# Mutating a helical minibinder against an SseB N-terminal domain-containing protein

A lone tryptophan, set in a strand among phenylalanines and a methionine, marked the binding site on the target, an SseB protein N-terminal domain-containing protein from a marine sediment metagenome. The sequence used may be one domain of that protein, and the binder was an 81-residue minibinder.

Target sequence: MFSDAPELSKEDKINILSGFLPDPKHLLTITPATGFYAKFKDKQEKEVYIPLVAWAFLKNGDMYPLLYKHDNRSHFIAFAIDGFMAIVHVDDLPDEEEEEEYKTK

Starting binder: ESRALRAVKRIARKFERLARENPKDARLFRDIAEVLRQKIRNFGNQPEALLRHAMIFFEFMGGKKMERLKKEALEELAAAQ

Folding the sequences together gives this model.
């Protein structure tokens, strides 16, 4: 069943590199990622944490963390965004006295 | 059962145990175990894919509480190759 997944097209591969999911026929499931954040470092070397909304599991075995970008009103693959460093769980975030306060407001 | 599947199952059970033993961090550890259980459900009969995705997941994981635990998980996964 999973071995029947069609190959990603050239367009699908370009979309993934740009942070977009491929054609829906490649999706196996999307599951909640509540509690996980994508960690980024901006050009000023400041750390930013953006909550994930879901994990996208592809039929070919790939897994992509998704976040929602309010300024684009769209979902993006977290590791395709400039400055991506890691996935961090909410209970492992830095405490409130660190730089996060002035970044997140 | 493949070595990859046994390794990922063992790691998932380790995180479930850590959740029971560490109430302060129980949510962290249960959420990690759930991600691993999802990989087992999706790729349990594809040992290479299962192993690759578990290793990638732990490579992406950051945070001070996860530093030692991800290294231990990656070592177990590498040994299952």
């Amino acid at each position: 069943m999973f071995s029947d997944a069609p190959e990603l097209s050239k367009e699908d591969k370009i979309n993934i590199l740009s942070g977009f999911l491929p054609d829906p026929k490649h999706l196996l499931t999307i599951t909640p990622a509540t509690g996980f954040y994508a960690k980024f470092k901006d050009k000023q070397e400041k750390e930013v944490y953006i909550p994930l909304v879901a994990w996208a599991f592809l039929k070919n075995g790939d897994m992509y963390p998704l976040l929602y970008k309010h300024d684009n009103r769209s979902h993006f693959i977290a590791f395709a965004i400039d400055g991506f460093m890691a996935i961090v769980h909410v209970d492992d975030l830095p405490d409130e006295e660190e730089e996060e306060e002035y970044k997140t407001k | 059962e493949s070595r990859a599947l046994r390794a990922v199952k063992r790691i998932a059970r380790k995180f479930e145990r850590l959740a029971r033993e560490n109430p302060k961090d129980a949510r962290l550890f249960r959420d990690i175990a759930e991600v691993l259980r999802q990989k087992i459900r999706n790729f349990g009969n594809q040992p290479e894919a299962l192993l690759r995705h578990a290793m990638i997941f732990f490579e992406f994981m950051g945070g001070k509480k996860m530093e030692r635990l991800k290294k231990e998980a990656l070592e177990e996964l590498a040994a299952a190759q």

All structures here were modelled, so every effect on binding should be read as a prediction, not a measurement.

Binder helix 2 initially crossed target Phe36, Trp55 and Phe57, with one end reaching target His89 and Asp91. Helix 3 met target Gly61, Asp62, Met63 and Phe79, while the following loop and the start of helix 4 made backbone hydrogen bonds to target Ile87 and Asp92. Each mutant was built on and compared with the incumbent, the best design up to that point. Mutations always refer to the binder.

## 1. I32V and G62I

I32V in helix 2 and G62I in the loop after helix 3 were together predicted to impair binding. The shorter Val32 only grazed target Phe36. Binder Ile62 kept the backbone hydrogen bond to target Ile87 and added contact with Ala86 and Val88. Lost aromatic packing may have outweighed that gain, or the loop may have needed glycine's flexibility.

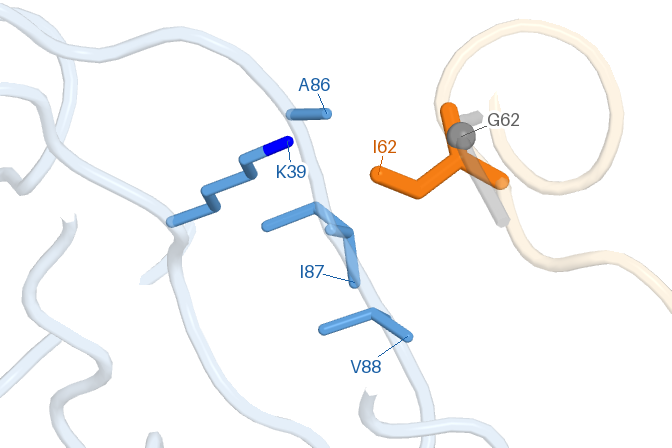
G62I is shown with target Ala86, Ile87 and Val88, with the old side chain in gray, the new one in orange and target residues in blue. Each close-up shows one of several predicted models, with close polar atoms joined by dashes; some don't hold up in repeat predictions, and the text doesn't count them.

## 2. D31S, N42L and K65Y

With D31S, N42L and K65Y, the modelled interface deteriorated sharply. In helix 2, Ser31 still hydrogen-bonded to target His89 but no longer rested against it, while Leu42 spread from target Leu28 onto Thr29 and Phe57. In helix 4, Tyr65 lost the lysine's hydrogen bond to the target Asp91 backbone. The wider hydrophobic contact apparently did not compensate.

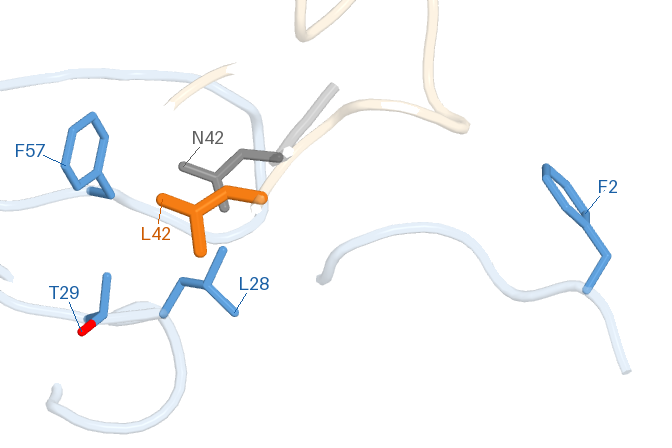
N42L is shown with target Leu28, Thr29 and Phe57.

## 3. R27Q and D31Q

The helix 2 pair R27Q and D31Q was predicted to be strongly deleterious, and the binder could not be placed reliably. Binder Arg27 had formed a salt bridge with target Asp91, and binder Asp31 had touched target Phe36 and hydrogen-bonded to His89. Glutamine cannot form a salt bridge, which plausibly contributed.

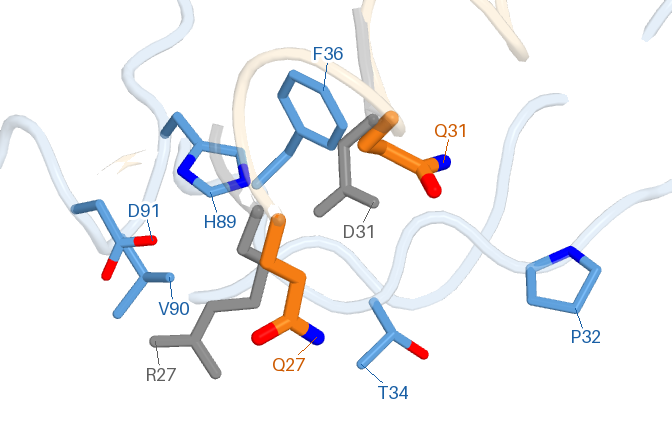
D31Q and R27Q, laid onto the incumbent's pose, are shown with target Phe36, His89 and Asp91.

## 4. R41G and M66F

R41G with M66F was predicted to impair binding severely. Binder position 41 had no consistent target contact before or after, but glycine could have destabilized helix 2, where Ile32 lost contact with target Phe36. In helix 4, Phe66 merely brushed target Asp92, to which the methionine's backbone had hydrogen-bonded.

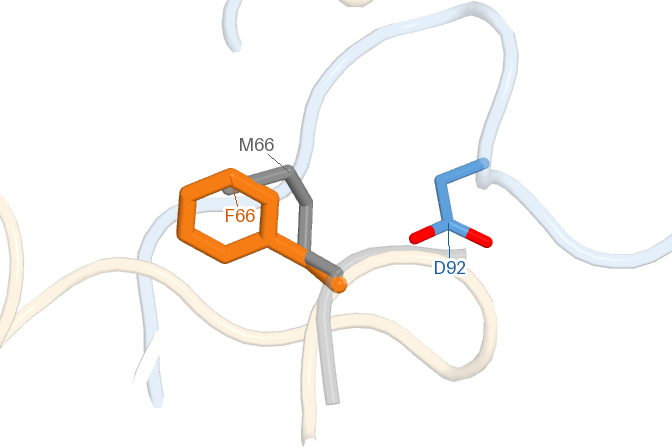
M66F is shown with target Asp92.

## 5. L28A and H53A

The modelled interface deteriorated greatly under L28A and H53A. In helix 2, Ala28 still touched target His89 and gained a backbone hydrogen bond to Asp91. In helix 3, Ala53 was too short to keep the histidine's packing and hydrogen bonds at target Gly61 and Asp62. Binder Lys65 also lost its hydrogen bonds to target Asp91 and Asp92.

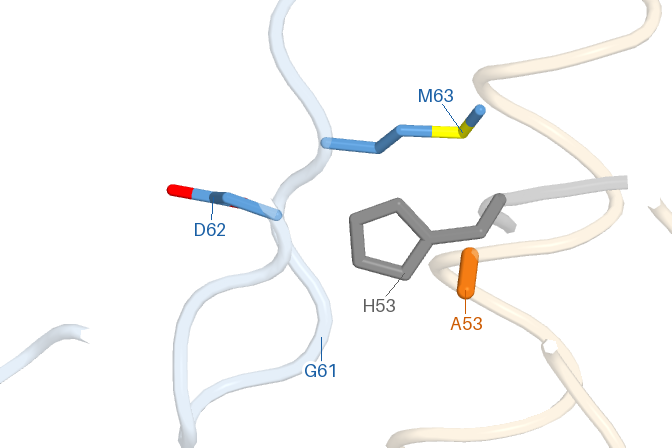
H53A is shown with target Gly61, Asp62 and Met63.

## 6. Q38A

Q38A, in helix 2, was predicted to be neutral. The glutamine had hydrogen-bonded to target Thr31 and lain against Phe57, whereas alanine made no lasting contact. That hydrogen bond was apparently dispensable, perhaps because water could replace it. The incumbent was retained.

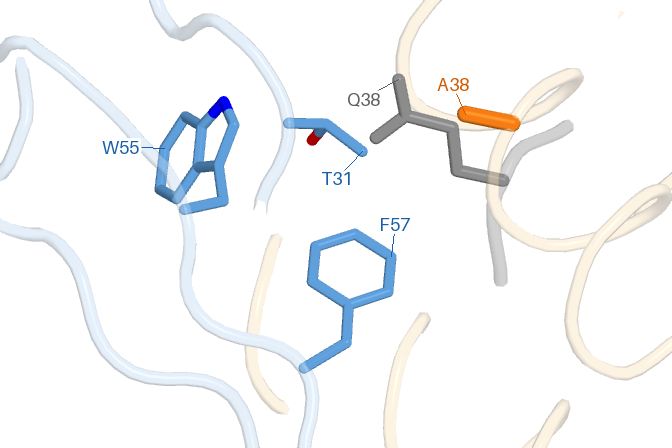
Q38A is shown with target Thr31, Trp55 and Phe57.

## 7. R27S, L28R and M66H

Combining R27S, L28R and M66H was predicted to be highly deleterious and left the binding mode uncertain. Serine removed the charge that had paired with target Asp91, and arginine replaced the leucine lying against target His89. Shifting the positive charge along by one position did not suffice, although the change at binder Met66, beside target Asp92, confounded the comparison.

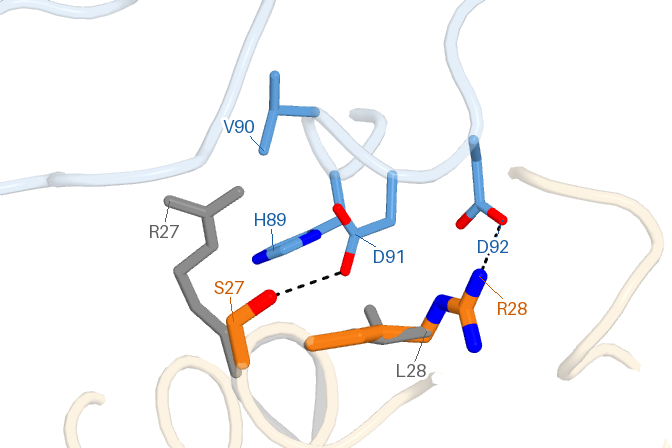
L28R and R27S are shown with target His89, Asp91 and Asp92.

## 8. R27T

On its own, R27T was predicted to impair binding. Binder Thr27 settled against target His89, and binder Leu28 gained a backbone hydrogen bond to Asp91, but the salt bridge was gone. This isolated change suggested that a long, positively charged side chain suited the acidic target loop.

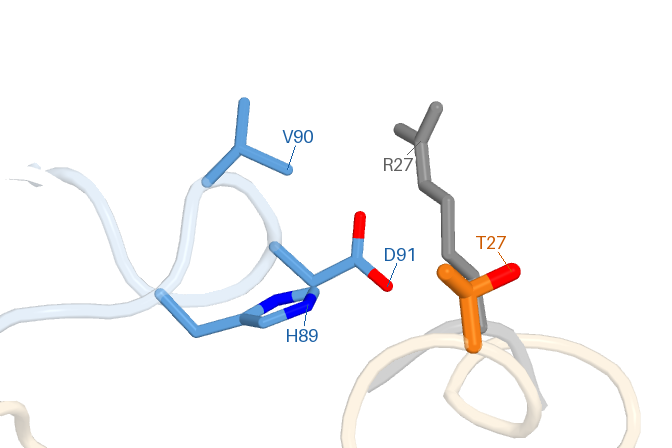
R27T is shown with target His89, Val90 and Asp91.

## 9. Q46I, M61F and K65L

Q46I, M61F and K65L were predicted to impair binding heavily, and no dependable complex emerged. Binder Gln46, in a loop, had made no regular target contact. Binder Met61 had fitted against target Phe36 and Ile87, where a rigid ring might have been crowded. Leucine at binder position 65 could not supply the side-chain hydrogen bond to the target Asp91 backbone.

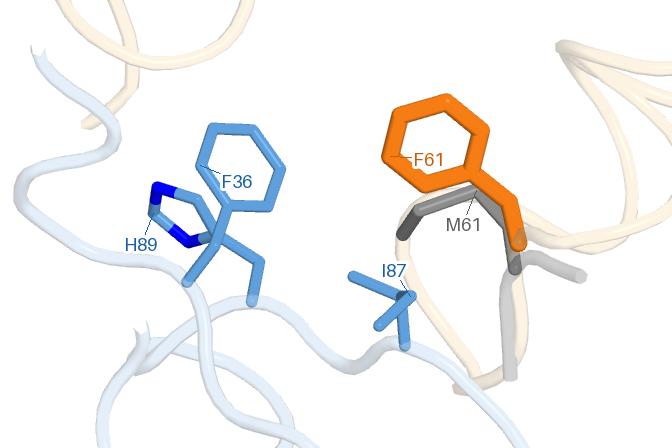
M61F is shown with target Phe36, Ile87 and His89.

## 10. A49F and H53Q

With A49F and H53Q, both in helix 3, the modelled interface improved. Binder Phe49 covered target Asn60 and Gly61, which alanine had not engaged. Binder Gln53 kept the hydrogen bond to the target Gly61 backbone, lost the one to Asp62 and extended its packing to Met63. Glycine leaves its backbone exposed, which may have suited both a flat ring and an amide. This mutant became the incumbent.

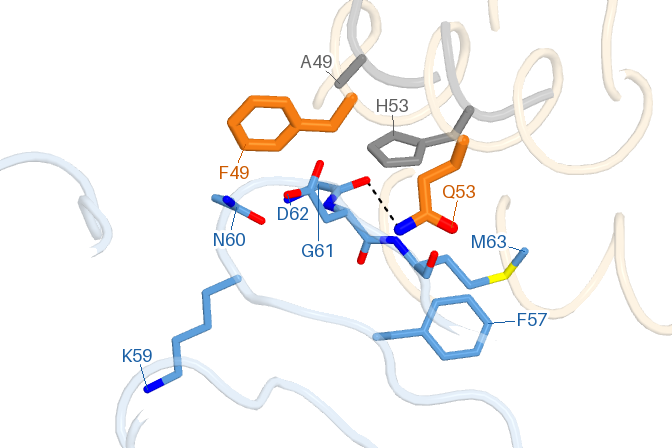
H53Q and A49F are shown with target Asn60, Gly61, Asp62 and Met63.

## 11. R27K, R52A and M66Q

R27K, R52A and M66Q were together predicted to be very deleterious, with no trustworthy placement of the binder. Lysine kept the charge facing target Asp91 but had a shorter reach. In helix 3, alanine removed the arginine that had formed a salt bridge with target Asp62 and a hydrogen bond to the target Asn60 backbone. Either change, or replacing binder Met66 beside target Asp92, could have been responsible.

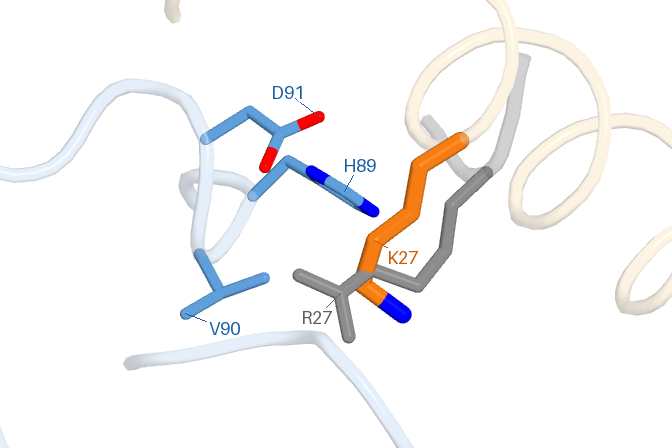
R27K is shown with target His89, Val90 and Asp91.

## 12. Q38A, F43S and F60N

The combination of Q38A, F43S and F60N was predicted to be beneficial. In helix 2, Ala38 traded the hydrogen bond to target Thr31 for contact with Phe57, and Ser43 gave up packing against target Leu28, Phe57 and Gly61. Binder Asn60, in helix 3, lost target Phe84 but kept Phe79 and the backbone hydrogen bond to Ile87. Binder Gln53 shifted its hydrogen bonding from target Gly61 to Asp62 and Met63. These contacts did not readily explain the gain. All three mutations were carried forward.

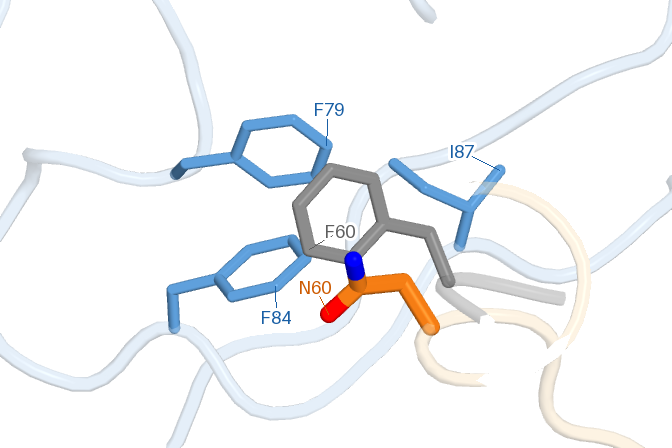
F60N is shown with target Phe79, Phe84 and Ile87.

## 13. I32M, Q53M and K65F

The modelled interface deteriorated drastically with I32M, Q53M and K65F, leaving the binder's position in doubt. Methionine could not reproduce the hydrogen bonds from binder Gln53 to target Asp62 and Met63, nor could phenylalanine replace that from binder Lys65 to the target Asp91 backbone. I32M also altered the side chain facing target Phe36.

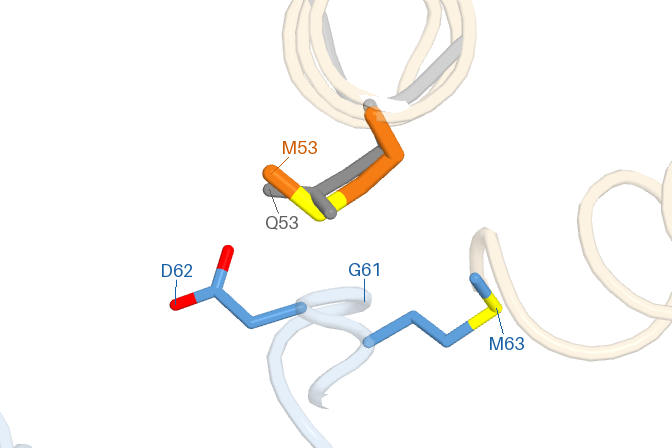
Q53M, laid onto the incumbent's pose, is shown with target Gly61, Asp62 and Met63.

## 14. A38V, K64Y and K65Y

A38V, K64Y and K65Y were predicted to impair binding greatly, and the model settled on no credible arrangement. Valine added bulk where binder Ala38 had touched target Phe57. The tyrosines removed positive charge from the start of helix 4, probably a poor match for the neighboring target Asp91 and Asp92.

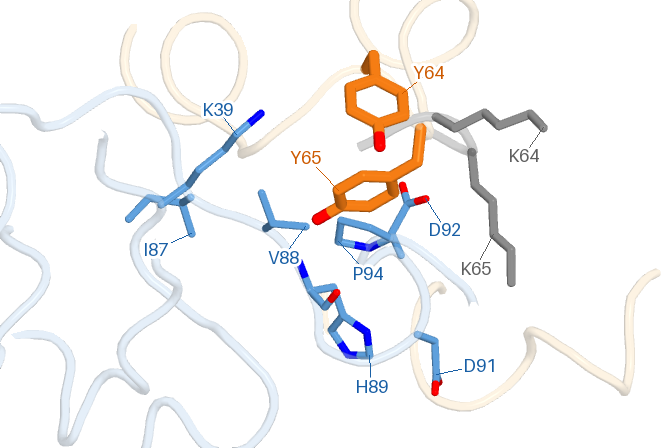
K65Y and K64Y, laid onto the incumbent's pose, are shown with target His89, Asp91 and Asp92.

## 15. R27H, I56M and N60F

The mutant carrying R27H, I56M and N60F was predicted to be strongly deleterious. Binder His27 lost the salt bridge and only skimmed target His89 and Asp91. In helix 3, Met56 lost the isoleucine's contact with target Phe79. Restoring binder Phe60 recovered contact with target Phe84, but this did not rescue the design.

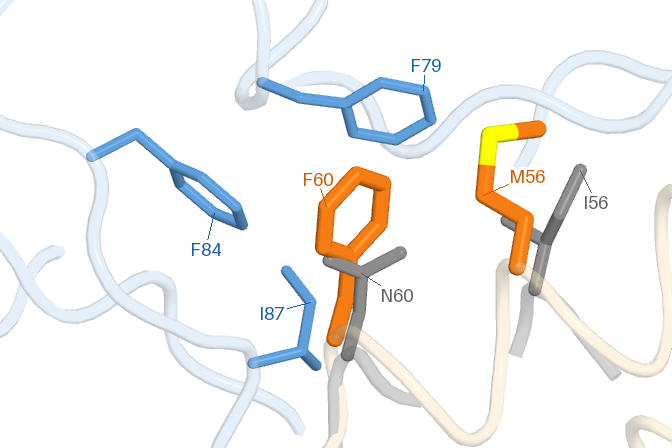
N60F and I56M are shown with target Phe79, Phe84 and Ile87.

## 16. L28T and K64E

L28T with K64E was predicted to impair binding severely, and the complex could not be modelled with confidence. Threonine offered target His89 less nonpolar surface than leucine had. Glutamate put negative charge where the backbone of binder Lys64 had bonded to target Asp92, so repulsion was a plausible contributor.

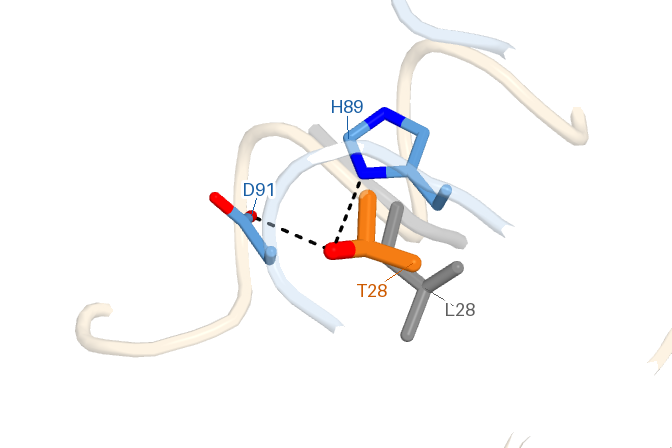
L28T is shown with target His89 and Asp91.

## 17. K39I

The single mutation K39I, in helix 2, was predicted to improve binding. Lysine had touched only target Met63, whereas isoleucine lay against both Met63 and Phe57. A branched hydrocarbon probably suited this nonpolar surface better than a charged chain. Nearby, binder Phe49 regained target Gly61 and binder Gln53 reached target Phe57. Ile39 joined the incumbent.

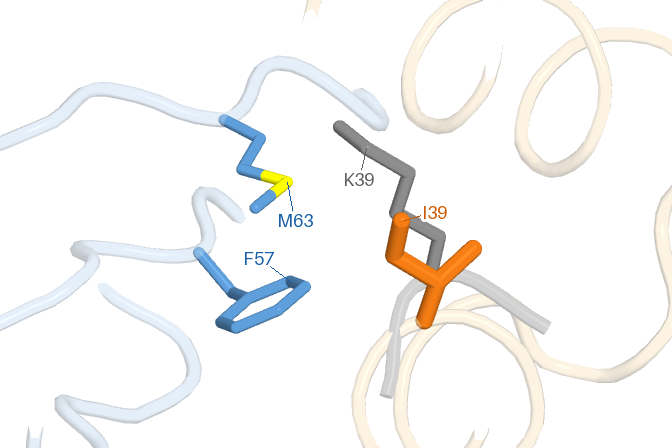
K39I is shown with target Phe57 and Met63.

## 18. L28M, Q53K and K65P

Under L28M, Q53K and K65P, the modelled interface deteriorated. Binder Met28 still touched target His89, and binder Lys53 preserved the glutamine's contacts with target Phe57, Gly61 and Met63. Binder Pro65, lacking an amide hydrogen, lost the hydrogen bonds to target Asp91 and Asp92, and binder Met66 lost its bond to Asp92 too. Proline was therefore the likeliest cause, though it was not tested alone.

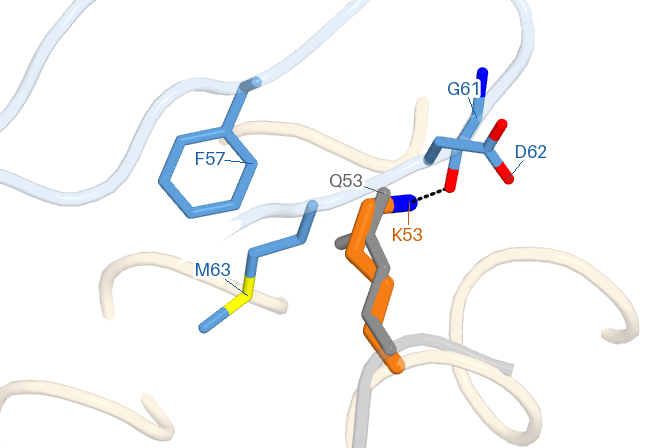
Q53K is shown with target Phe57, Gly61, Asp62 and Met63.

## 19. A38I, R52I and N60R

A38I, R52I and N60R were jointly predicted to be deleterious. Binder Ile38 made firmer contact with target Phe57, and binder Arg60 reached target Phe84 while keeping Phe79 and the backbone bond to Ile87. Binder Ile52, however, lost the salt bridge to target Asp62 and the hydrogen bonds to the Asn60 and Gly61 backbone, and binder Ile56 left target Phe79. The polar losses may have outweighed the added packing.

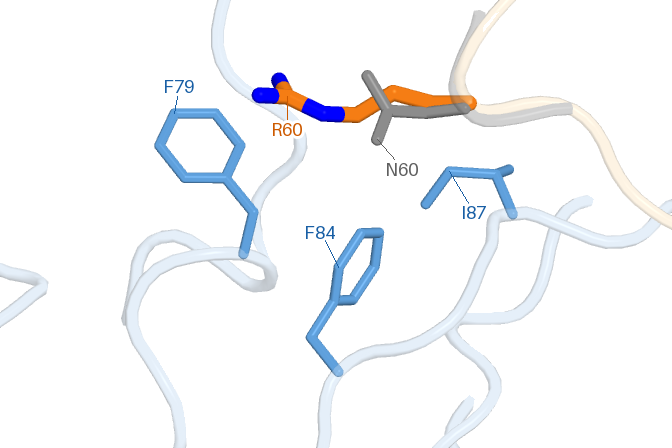
N60R is shown with target Phe79, Phe84 and Ile87.

## The best design

Mutant 17 was the best overall, carrying Q38A, K39I, F43S, A49F, H53Q and F60N. It was predicted to bind far better than the starting design, and its interface was modelled with confidence.

Final binder: ESRALRAVKRIARKFERLARENPKDARLFRDIAEVLRAIIRNSGNQPEFLLRQAMIFFENMGGKKMERLKKEALEELAAAQ

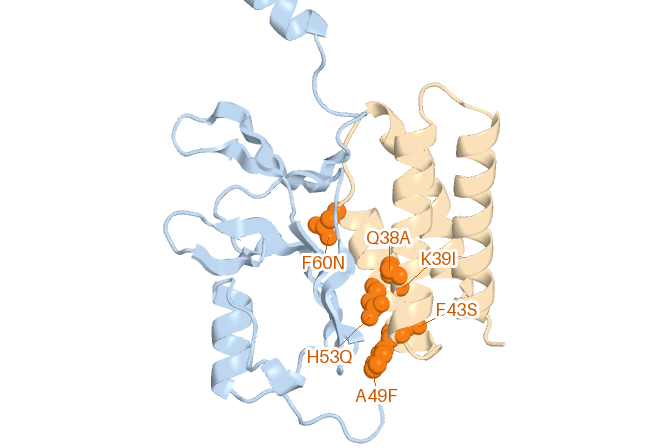
The whole final complex is shown with the target in pale blue, the binder in pale orange and the side chains that differ from the start as orange spheres.

## What the target wants from a binder

The predictions favored a nonpolar center, with binder Ile32, Val35, Ile39, Phe57 and Met61 covering target Phe36, Trp55, Phe57, Met63 and Ile87. Among these, only Ile39 was supported by a single mutation. Binder Ile56 and Asn60 met target Phe79, and binder positions 38, 43 and 60 did not need bulky side chains.

At the target's acidic edges, the predictions favored positive charge and hydrogen-bond donors. Binder Arg27 paired with target Asp91, while the adjacent Leu28 and Asp31 held target His89. Binder Arg52 paired with target Asp62, flanked by an aromatic ring at position 49 and a glutamine at 53 against the Gly61 turn. The binder backbone at positions 60 and 62 bonded to target Ile87, and that of Lys64, Lys65 and Met66 to target Asp92.

The models argued against replacing binder Arg27 and, less directly, against removing Arg52, truncating position 53, or placing acidic, aromatic or proline residues at positions 64 to 66. Those latter warnings came from combined mutants, so they remained inferences. Overall, the predictions favored hydrophobic packing on the central strands, provided the surrounding salt bridges and backbone hydrogen bonds were preserved.